Engineer: The surface this nanobody covers is mostly helical, with an adjoining loop near the target's N-terminus. The target is restriction endonuclease subunit S from Pseudomonadota.

Its sequence is: MVYPKLRFPQFKDCEGWRVVRISDLLVEKKRPVKLENETEYCLVTVKRRHGGITLREVAKGKEIKVQSQFRVFTDDFLISKRQIVHCACGVLPEELDGSIVSNEYSVLNAKENVNITFFNYFCHQPIVEKSFLDCSSGIVIEKMLFKLDEWMKQEFYFPKNPKEQQAIADCLSSLDKLINEENEQIGRLKDHKKGLMQQLFPNI

The starting nanobody is: QLQLVESGGGLVQAGGSLRLSCTASGSYELMGWFRQGPGKEREFVAYIMAALDLTYYADSVKGRFTISRDNAKNTLYLQMNSLKSEDTAVYYCAAVPSNLRSNAVWGKGTRVTVSS

Folding the sequences together gives this model.
């Protein structure tokens, strides 16, 4: 097990982070939707480089070219199978609840005692980002395809206590709220956030 | 509703000191100071993270300003030493509430004028 350089005082005497499999943390969800011609559906884009999930368009079922679609809900973790090598993954925000995605996405949900907001920050670590590439198949990066079943077997150090997960998520989320300030200091705060994450997450 | 009450601004000579205070009416994850100089955009000064007692400063104030808090009074302080004319600004207290679904809360600001 490993210990972070910076730890919340209430957890300083707790066990370090233990090795877990991604399959211990997440479960895949498949919720097929039969598109109806006159019903409007929200389609989403999962942005590269952990850029979040945004509305792409609203379209009627008859306008949607790929008919095989799946429902997604608040707190689902979405992975773009083709773009995950560029870190196109994120948590579905409340305002996009009930949107649809094609099978170009893996849809996952947190298991018991796993905080999905923390998990999203966990995926910003270089070792986790490397695993996206390692679990993708292809000759060139633009043609690689993510292998979810292989990635689900990957092992990482992870804090099993959901209270510690929540504390880290709250800390990083509060800093992100501050960073949403539209001024010239945003870049310095973003650099500080990177350093803080390096201290809150154990080096491996 | 988290509310912030600021005090301590004023006129001071270059090289002098001033202490700002900001009292919060409730729980917060992060409190900090920003400032807006004449004709400039608001810029970050310093913050403190409640759960970690972690402080962070903008480069322009490191070594001169000290952020601290009194938990019993739920009050944030900014001790400003070795003040320069470029520190002249309206200083704003800001907080991110413990309920992270709420937006950041801002004080009304307190004016600091540093004369040569």
């Amino acid at each position: 097990m490993v210990y972070p350089k910076l730890r919340f005082p209430q957890f300083k005497d707790c066990e370090g982070w233990r090795v877990v499999r991604i399959s211990d943390l997440l479960v895949e969800k498949k919720r097929p939707v039969k598109l109806e011609n006159e019903t409007e559906y929200c389609l989403v884009t999962v942005k590269r480089r952990h850029g979040g999930i945004t509305l792409r368009e609203v379209a009627k079922g008859k306008e949607i070219k790929v008919q095989s679609q799946f429902r997604v809900f608040t707190d689902d973790f979405l992975i773009s199978k083709r773009q995950i090598v560029h870190c196109a993954c994120g948590v579905l925000p409340e305002e996009l609840d009930g949107s649809i995605v094609s099978n170009e996405y893996s849809v996952l949900n947190a298991k018991e005692n796993v905080n999905i907001t923390f998990f999203n920050y966990f995926c910003h670590q270089p070792i986790v980002e490397k695993s996206f590439l390692d679990c993708s198949s292809g000759i060139v990066i633009e043609k690689m395809l993510f292998k979810l079943d292989e990635w689900m077997k990957q092992e990482f150090y992870f804090p099993k206590n959901p209270k510690e997960q929540q504390a880290i998520a709250d800390c990083l989320s509060s800093l992100d709220k501050l960073i949403n300030e539209e001024n010239e200091q945003i870049g310095r705060l973003k650099d500080h956030k990177k350093g803080l994450m390096q201290q809150l997450f154990p080096n491996i | 509703q988290l509310q912030l009450v600021e005090s301590g601004g004023g006129l001071v000579q270059a090289g002098g000191s001033l202490r700002l205070s900001c009292t919060a009416s409730g729980s917060y994850e992060l409190m900090g100071w920003f400032r807006q100089g004449p004709g400039k955009e608001r810029e970050f000064v310093a913050y403190i993270m409640a759960a970690l007692d972690l402080t962070y400063y903008a480069d322009s104030v490191k070594g001169r300003f000290t952020i601290s808090r009194d938990n019993a009074k739920n009050t944030l302080y900014l001790q400003m030493n070795s003040l320069k004319s470029e520190d002249t600004a309206v200083y704003y207290c800001a907080a991110v509430p413990s309920n992270l679904r709420s937006n950041a809360v801002w004080g009304k600001g307190t004016r600091v004028t540093v004369s040569s």

How should I read the comparisons?

Analyst: Every structure and every effect on binding here comes from computation, not experiment. Each variant is compared with the parent sequence, meaning the best design so far. Numbering runs sequentially along each chain rather than following an antibody scheme.

Engineer: What does Y47F do, at the edge of the binder's CDR2?

Analyst: It is predicted to weaken binding. Tyr47 rests against the target's Leu175 and His192 and hydrogen-bonds to that histidine. Phenylalanine keeps the ring but lacks the hydroxyl, which may matter here, although the variant has no reliable pose to show it.

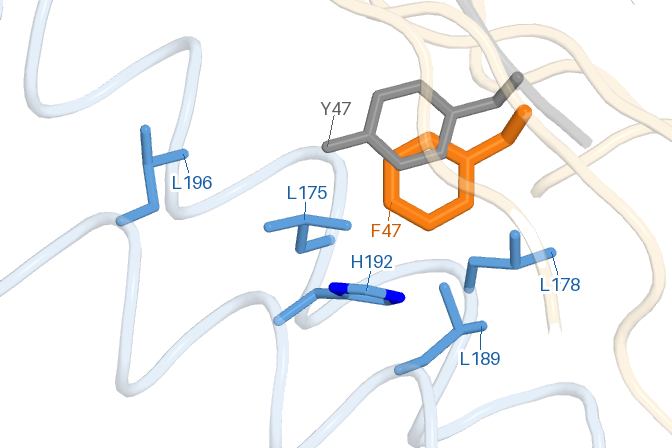
Y47F near target Leu175 and His192, with the old side chain gray, the new one orange and target residues blue. These views use one predicted model apiece and draw its polar contacts as dashes; the discussion ignores those that don't recur across predictions.

Engineer: And L30G, in CDR1?

Analyst: Predicted affinity is far lower. Leu30 lies against Ser174, Leu175 and Leu178 on the target helix. The variant cannot be placed with confidence, but glycine presumably gives up that packing and may also loosen the loop.

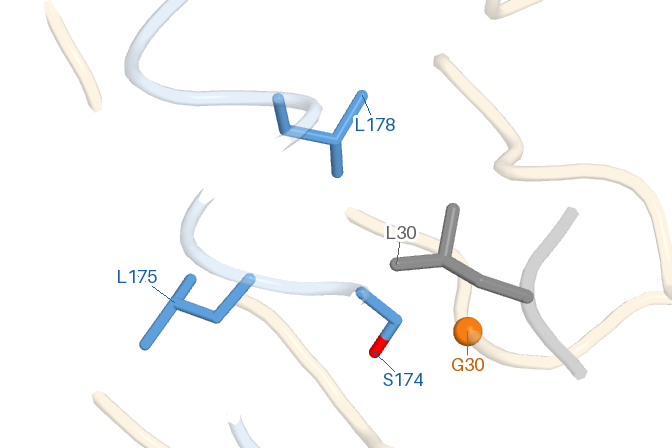
L30G beside target Ser174, Leu175 and Leu178.

Engineer: What about S102E, in CDR3?

Analyst: That is predicted to be strongly deleterious. Ser102 only grazes the target's Lys177, and a glutamate near a lysine might have seemed attractive. No dependable pose emerges, and the old contact does not explain so large a loss.

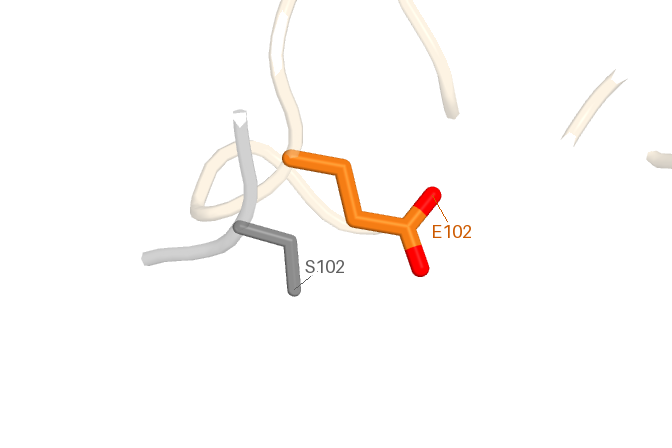
The binder's S102E substitution, with no target residue close enough to be drawn.

Engineer: How does the pair E29F/Y47A fare?

Analyst: It is predicted to bind worse. The binder's Glu29 sits near the target's Asp170, so replacing it could relieve repulsion, but alanine at 47 discards the ring and hydroxyl that meet target Leu175 and His192. The new arrangement is uncertain, and neither substitution can be blamed alone.

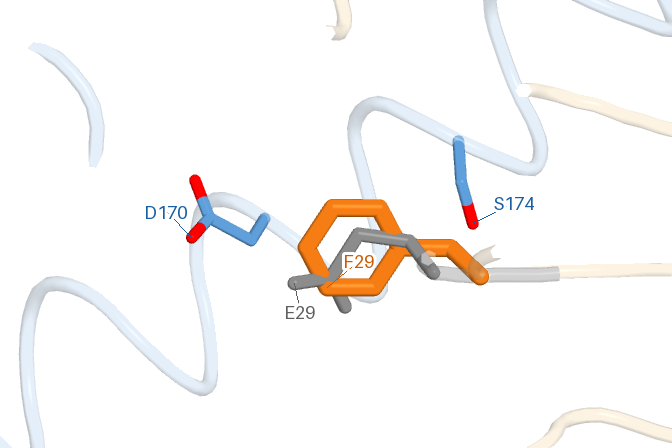
E29F beside target Asp170 and Ser174.

Engineer: What happens with Y47I?

Analyst: It is predicted to be neutral, so the parent sequence stays. Ile47 trades the tyrosine's contacts for packing against target Leu189. Elsewhere, binder Phe34, Phe44 and Met49 gain the target's Ile186, His192 and Leu175, respectively, while binder Leu54 loses target Leu196. This repacking may compensate, which suggests that the tyrosine's hydrogen bond is not indispensable.

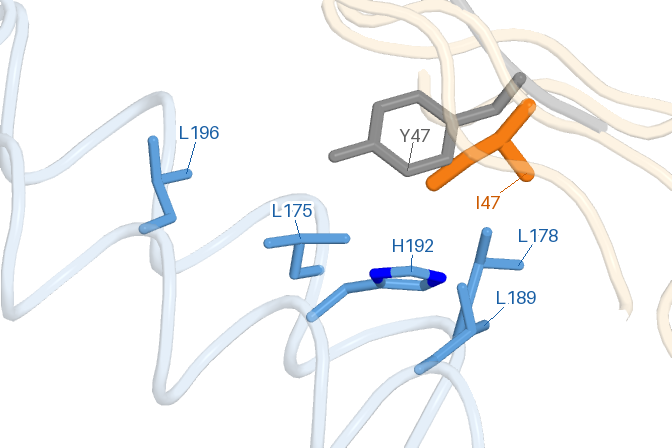
Y47I among target Leu175, Leu189 and His192.

Engineer: And L100P, in CDR3?

Analyst: Predicted affinity is about the same, and leucine is retained. Leu100 touches the target's Asp170 and Ser174 and makes a backbone hydrogen bond to its Lys177. Proline loses the packing but keeps the bond, so the leucine side chain probably contributes little.

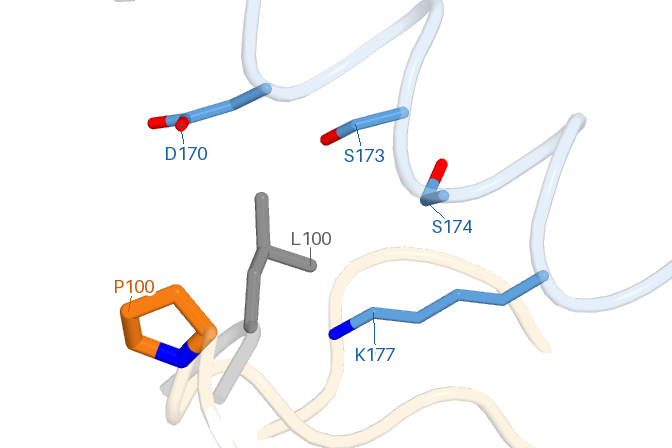
L100P near target Asp170, Ser174 and Lys177.

Engineer: What does L52R do in CDR2?

Analyst: It is predicted to weaken binding greatly. Leu52 nestles against Leu6 and Phe8 in the target's N-terminal loop. There is no trustworthy model of the arginine complex, but a long, charged side chain is a plausible mismatch for this nonpolar patch.

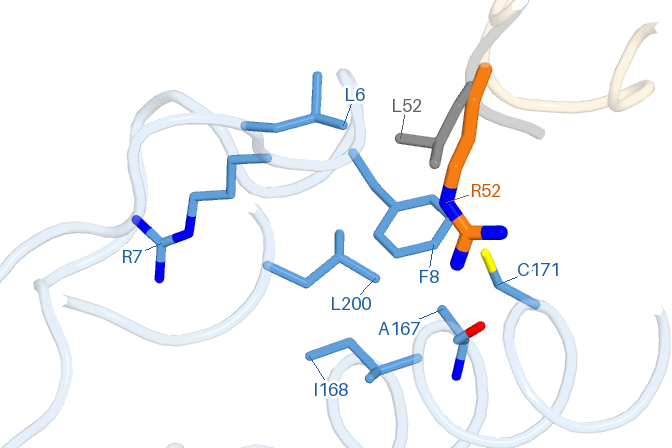
L52R, laid onto the earlier design's pose, near target Leu6, Phe8 and Cys171.

Engineer: How about L30I/S102Y?

Analyst: This variant is predicted to bind better and becomes the parent sequence. Ile30 meets the same target residues as leucine, Ser174, Leu175 and Leu178, and Tyr102, like serine, only brushes target Lys177. The binder's Glu29 also gains contact with Ser174. The branching of isoleucine may seat CDR1 more snugly, but the substitutions come together, so neither gets the credit alone.

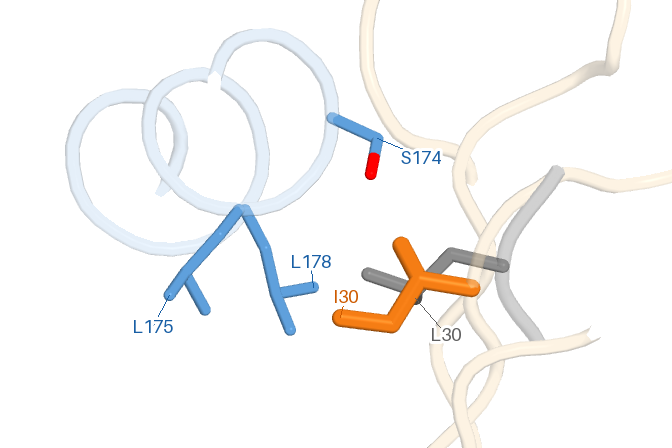
L30I beside target Ser174, Leu175 and Leu178.

Engineer: On that background, what does A94S do at the base of CDR3?

Analyst: The prediction is essentially unchanged, and alanine stays. Either side chain makes only marginal contact with the target's Leu178. A hydrogen bond appears between binder Asn103 and target Lys177, without evident benefit.

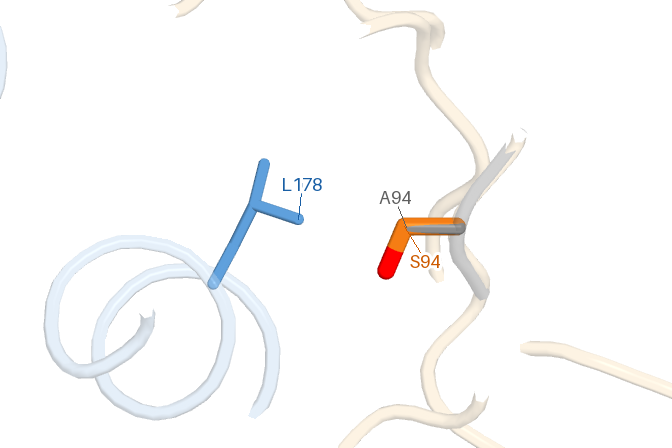
A94S near target Leu178, with the old binder laid onto the new pose.

Engineer: And V96T/Y102R, both in CDR3?

Analyst: Together they are predicted to be deleterious. Val96 sits against the target's Ser174 and Lys177. Threonine leaves Lys177, touches target Leu178 and adds a hydrogen bond to Ser174, while Arg102 gains a backbone hydrogen bond to Lys177. The added bonds do not explain a loss. Partly burying threonine's hydroxyl might cost more than it returns, but the two effects cannot be separated.

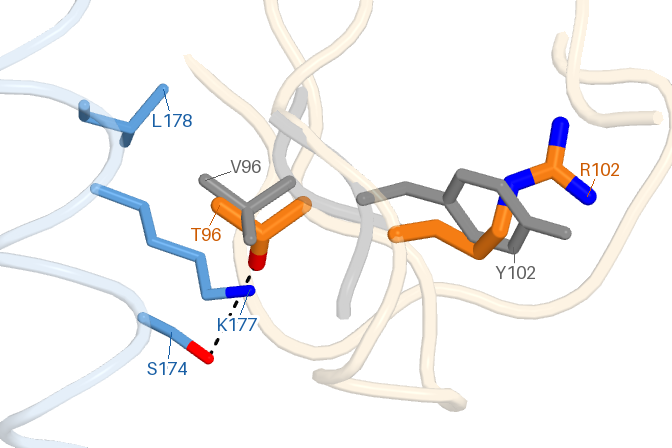
V96T/Y102R with target Ser174, Lys177 and Leu178.

Engineer: What is the effect of E29N?

Analyst: Predicted affinity is higher, and Asn29 joins the parent sequence. Glutamate touches target Ser174 but holds a negative charge near target Asp170. Asparagine removes that charge and hydrogen-bonds to Ser174, which probably accounts for the gain. Binder Phe34 also picks up target Glu182, and binder Trp106 hydrogen-bonds to target Glu181, though binder Ile30 loses target Leu178.

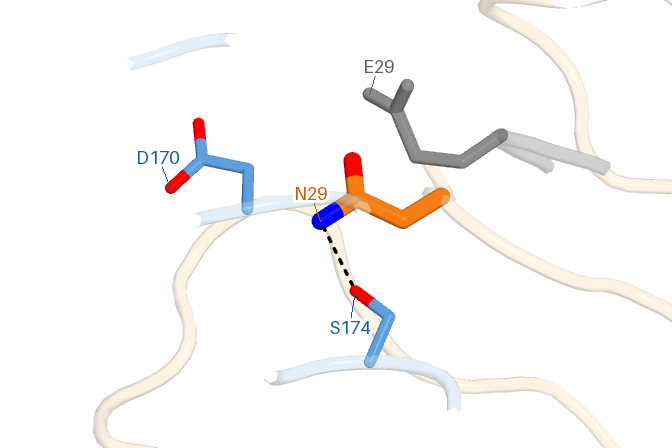
E29N beside target Asp170 and Ser174.

Engineer: What about M49W, in CDR2?

Analyst: It is predicted to bind much worse. Met49 contacts the target's Cys171, and tryptophan reaches its Leu175 as well. However, binder Tyr47 and Leu54 lose their packing against target Leu178 and Leu196, respectively, and the bond from Trp106 to target Glu181 disappears. The rigid ring may wedge the surfaces apart where flexible methionine fits.

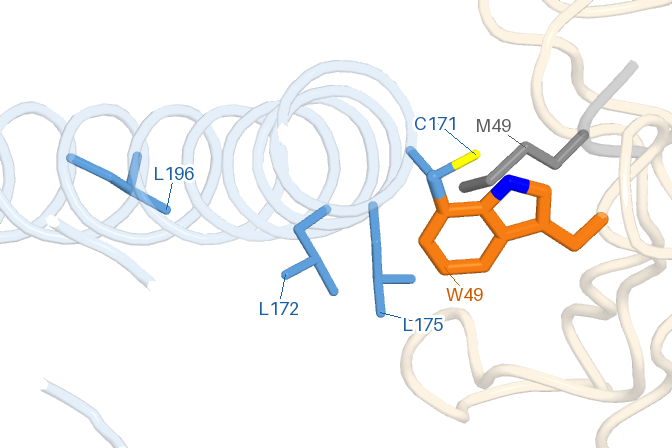
M49W near target Cys171, Leu175 and Leu196.

Engineer: And A51F, in the same loop?

Analyst: That is predicted to weaken binding. Ala51 touches the target's Phe8. Phenylalanine keeps this contact and extends to target Asp170 and Cys171, but binder Leu52 comes away from target Leu6. The extra bulk seems to displace a useful neighbor.

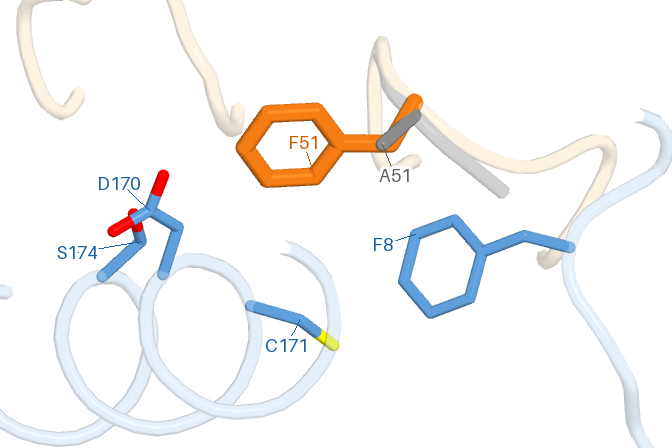
A51F among target Phe8, Asp170 and Cys171.

Engineer: How does V96K compare?

Analyst: Its predicted affinity is much lower. Valine offers a compact, nonpolar surface to the target's Ser174 and Lys177. Lysine would bring length and positive charge next to Lys177, so crowding and repulsion are both plausible, though no convincing pose is available to check them.

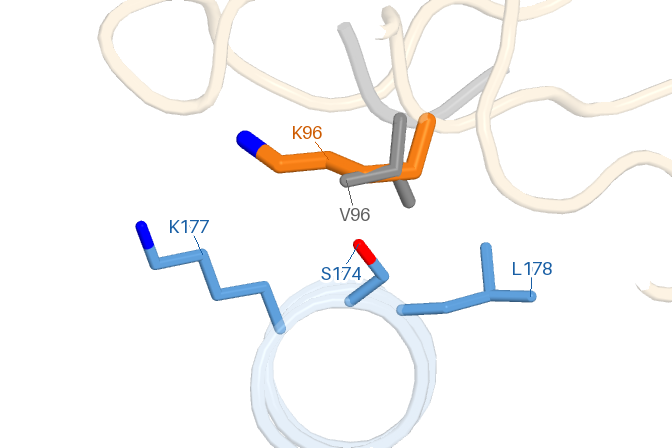
V96K beside target Ser174, Lys177 and Leu178.

Engineer: What does Y47R do?

Analyst: It is predicted to be highly deleterious. In the current parent sequence, Tyr47 contacts the target's Leu175, Leu178, Leu189 and His192, still hydrogen-bonding to the histidine. The variant's placement is unresolved. Since isoleucine is tolerated in the starting design, the likely problem is putting a charge among those leucines.

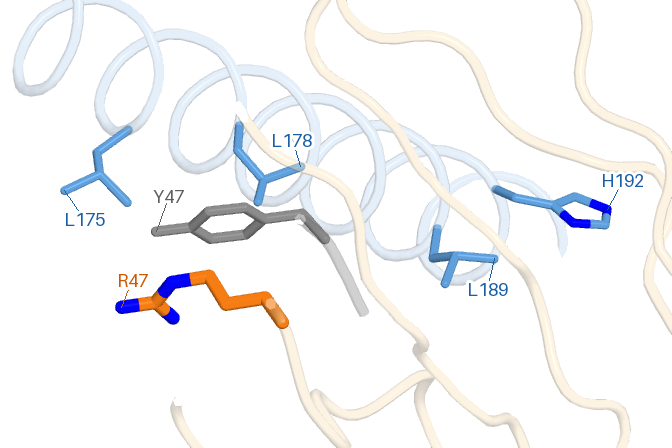
Y47R among target Leu175, Leu178, Leu189 and His192.

Engineer: And Y102K?

Analyst: This substitution is predicted to strengthen binding and is carried forward. Where tyrosine hardly reaches the target's Lys177, Lys102 makes a backbone hydrogen bond to it, and binder Ile30 regains target Leu178. Because the bond involves backbone, the benefit may come from how the loop sits. Arginine makes such a bond too, in a variant predicted to bind worse, but there it is accompanied by V96T.

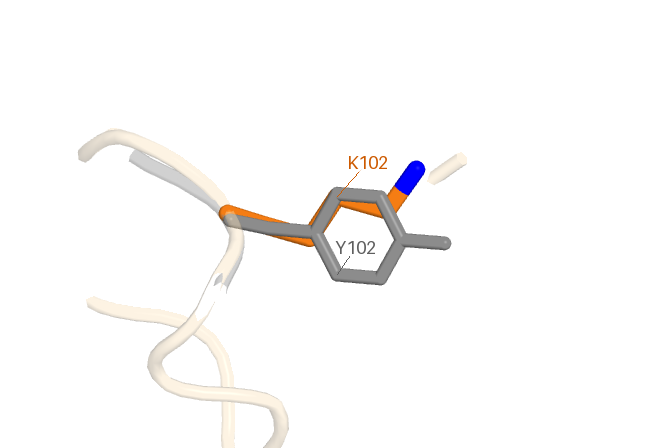
The binder's Y102K substitution, with no target residue close enough to be drawn.

Engineer: What happens with N29F/M49I?

Analyst: The pair is predicted to bind far worse. Phe29 gives up the hydrogen bond to target Ser174 and lies against target Asp170, while Ile49 keeps the contact with target Cys171. Binder Phe34 gains the target's Ile186 and Leu189, binder Phe44 moves from Leu189 to His192, and binder Ile30 and Tyr47 both lose target Leu178. The lost bond and shifted packing may both count, but neither substitution is isolated.

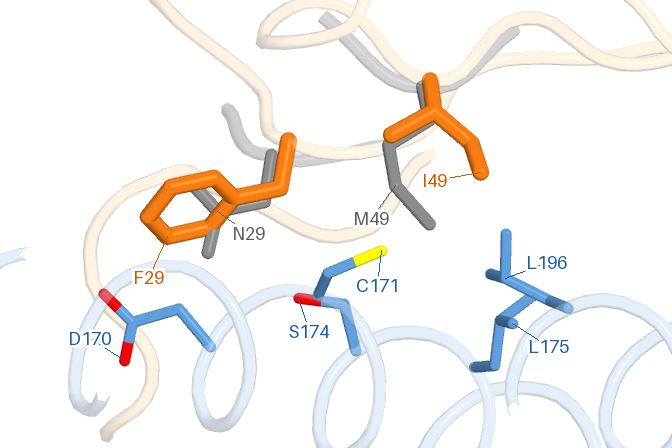
N29F/M49I near target Asp170, Cys171 and Ser174.

Engineer: How about L52W?

Analyst: Predicted affinity falls sharply. Tryptophan retains leucine's contacts with the target's Leu6 and Phe8 and adds its Pro9 and Leu200. Meanwhile, binder Ala51 loses Phe8, and binder Ile30 loses target Leu178. Taken with L52R, this suggests a site suited to a medium-sized nonpolar side chain.

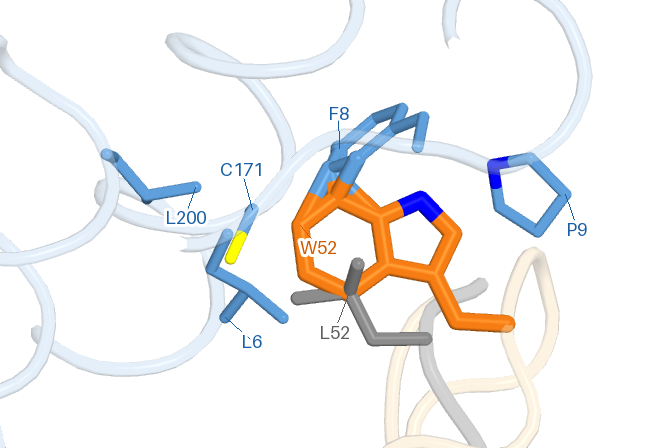
L52W among target Leu6, Phe8, Pro9 and Leu200.

Engineer: Which design ranks highest overall?

Analyst: The one carrying E29N/L30I/S102K relative to the start. It is predicted to bind far better than the starting nanobody, and its interface is modelled with confidence.

Its sequence is: QLQLVESGGGLVQAGGSLRLSCTASGSYNIMGWFRQGPGKEREFVAYIMAALDLTYYADSVKGRFTISRDNAKNTLYLQMNSLKSEDTAVYYCAAVPSNLRKNAVWGKGTRVTVSS

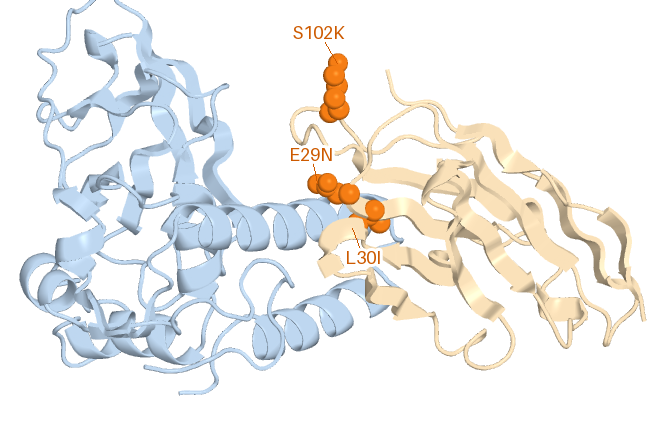
The whole final complex, with the target pale blue, the binder pale orange and the E29N/L30I/S102K side chains as orange spheres.

Engineer: So what does this target want from a binder?

Analyst: The predictions favor nonpolar cover for the target's helical leucines, Leu175, Leu178, Leu189 and Leu196, supplied by binder Ile30, Phe34, Phe44, Tyr47, Leu54 and Tyr56. Position 30 suits a branched aliphatic side chain. At 47, tyrosine adds a hydrogen bond to target His192, although isoleucine does about as well in the starting design. Around the target's Leu6, Phe8 and Cys171, the preference is for the modest bulk of binder Met49, Ala51 and Leu52.

Along the polar edge, the models favor neutral Asn29 bonding to target Ser174, compact Val96 beside it, backbone hydrogen bonds from binder Leu100 and Lys102 to target Lys177, and binder Trp106 against target Glu181. In the binder, they argue against glycine at 30, acidic residues at 29 or 102, and positive charge at 47, 52 or 96. They also disfavor large aromatic rings at 49, 51 and 52, which add local contacts but cost others elsewhere and lower the predicted affinity.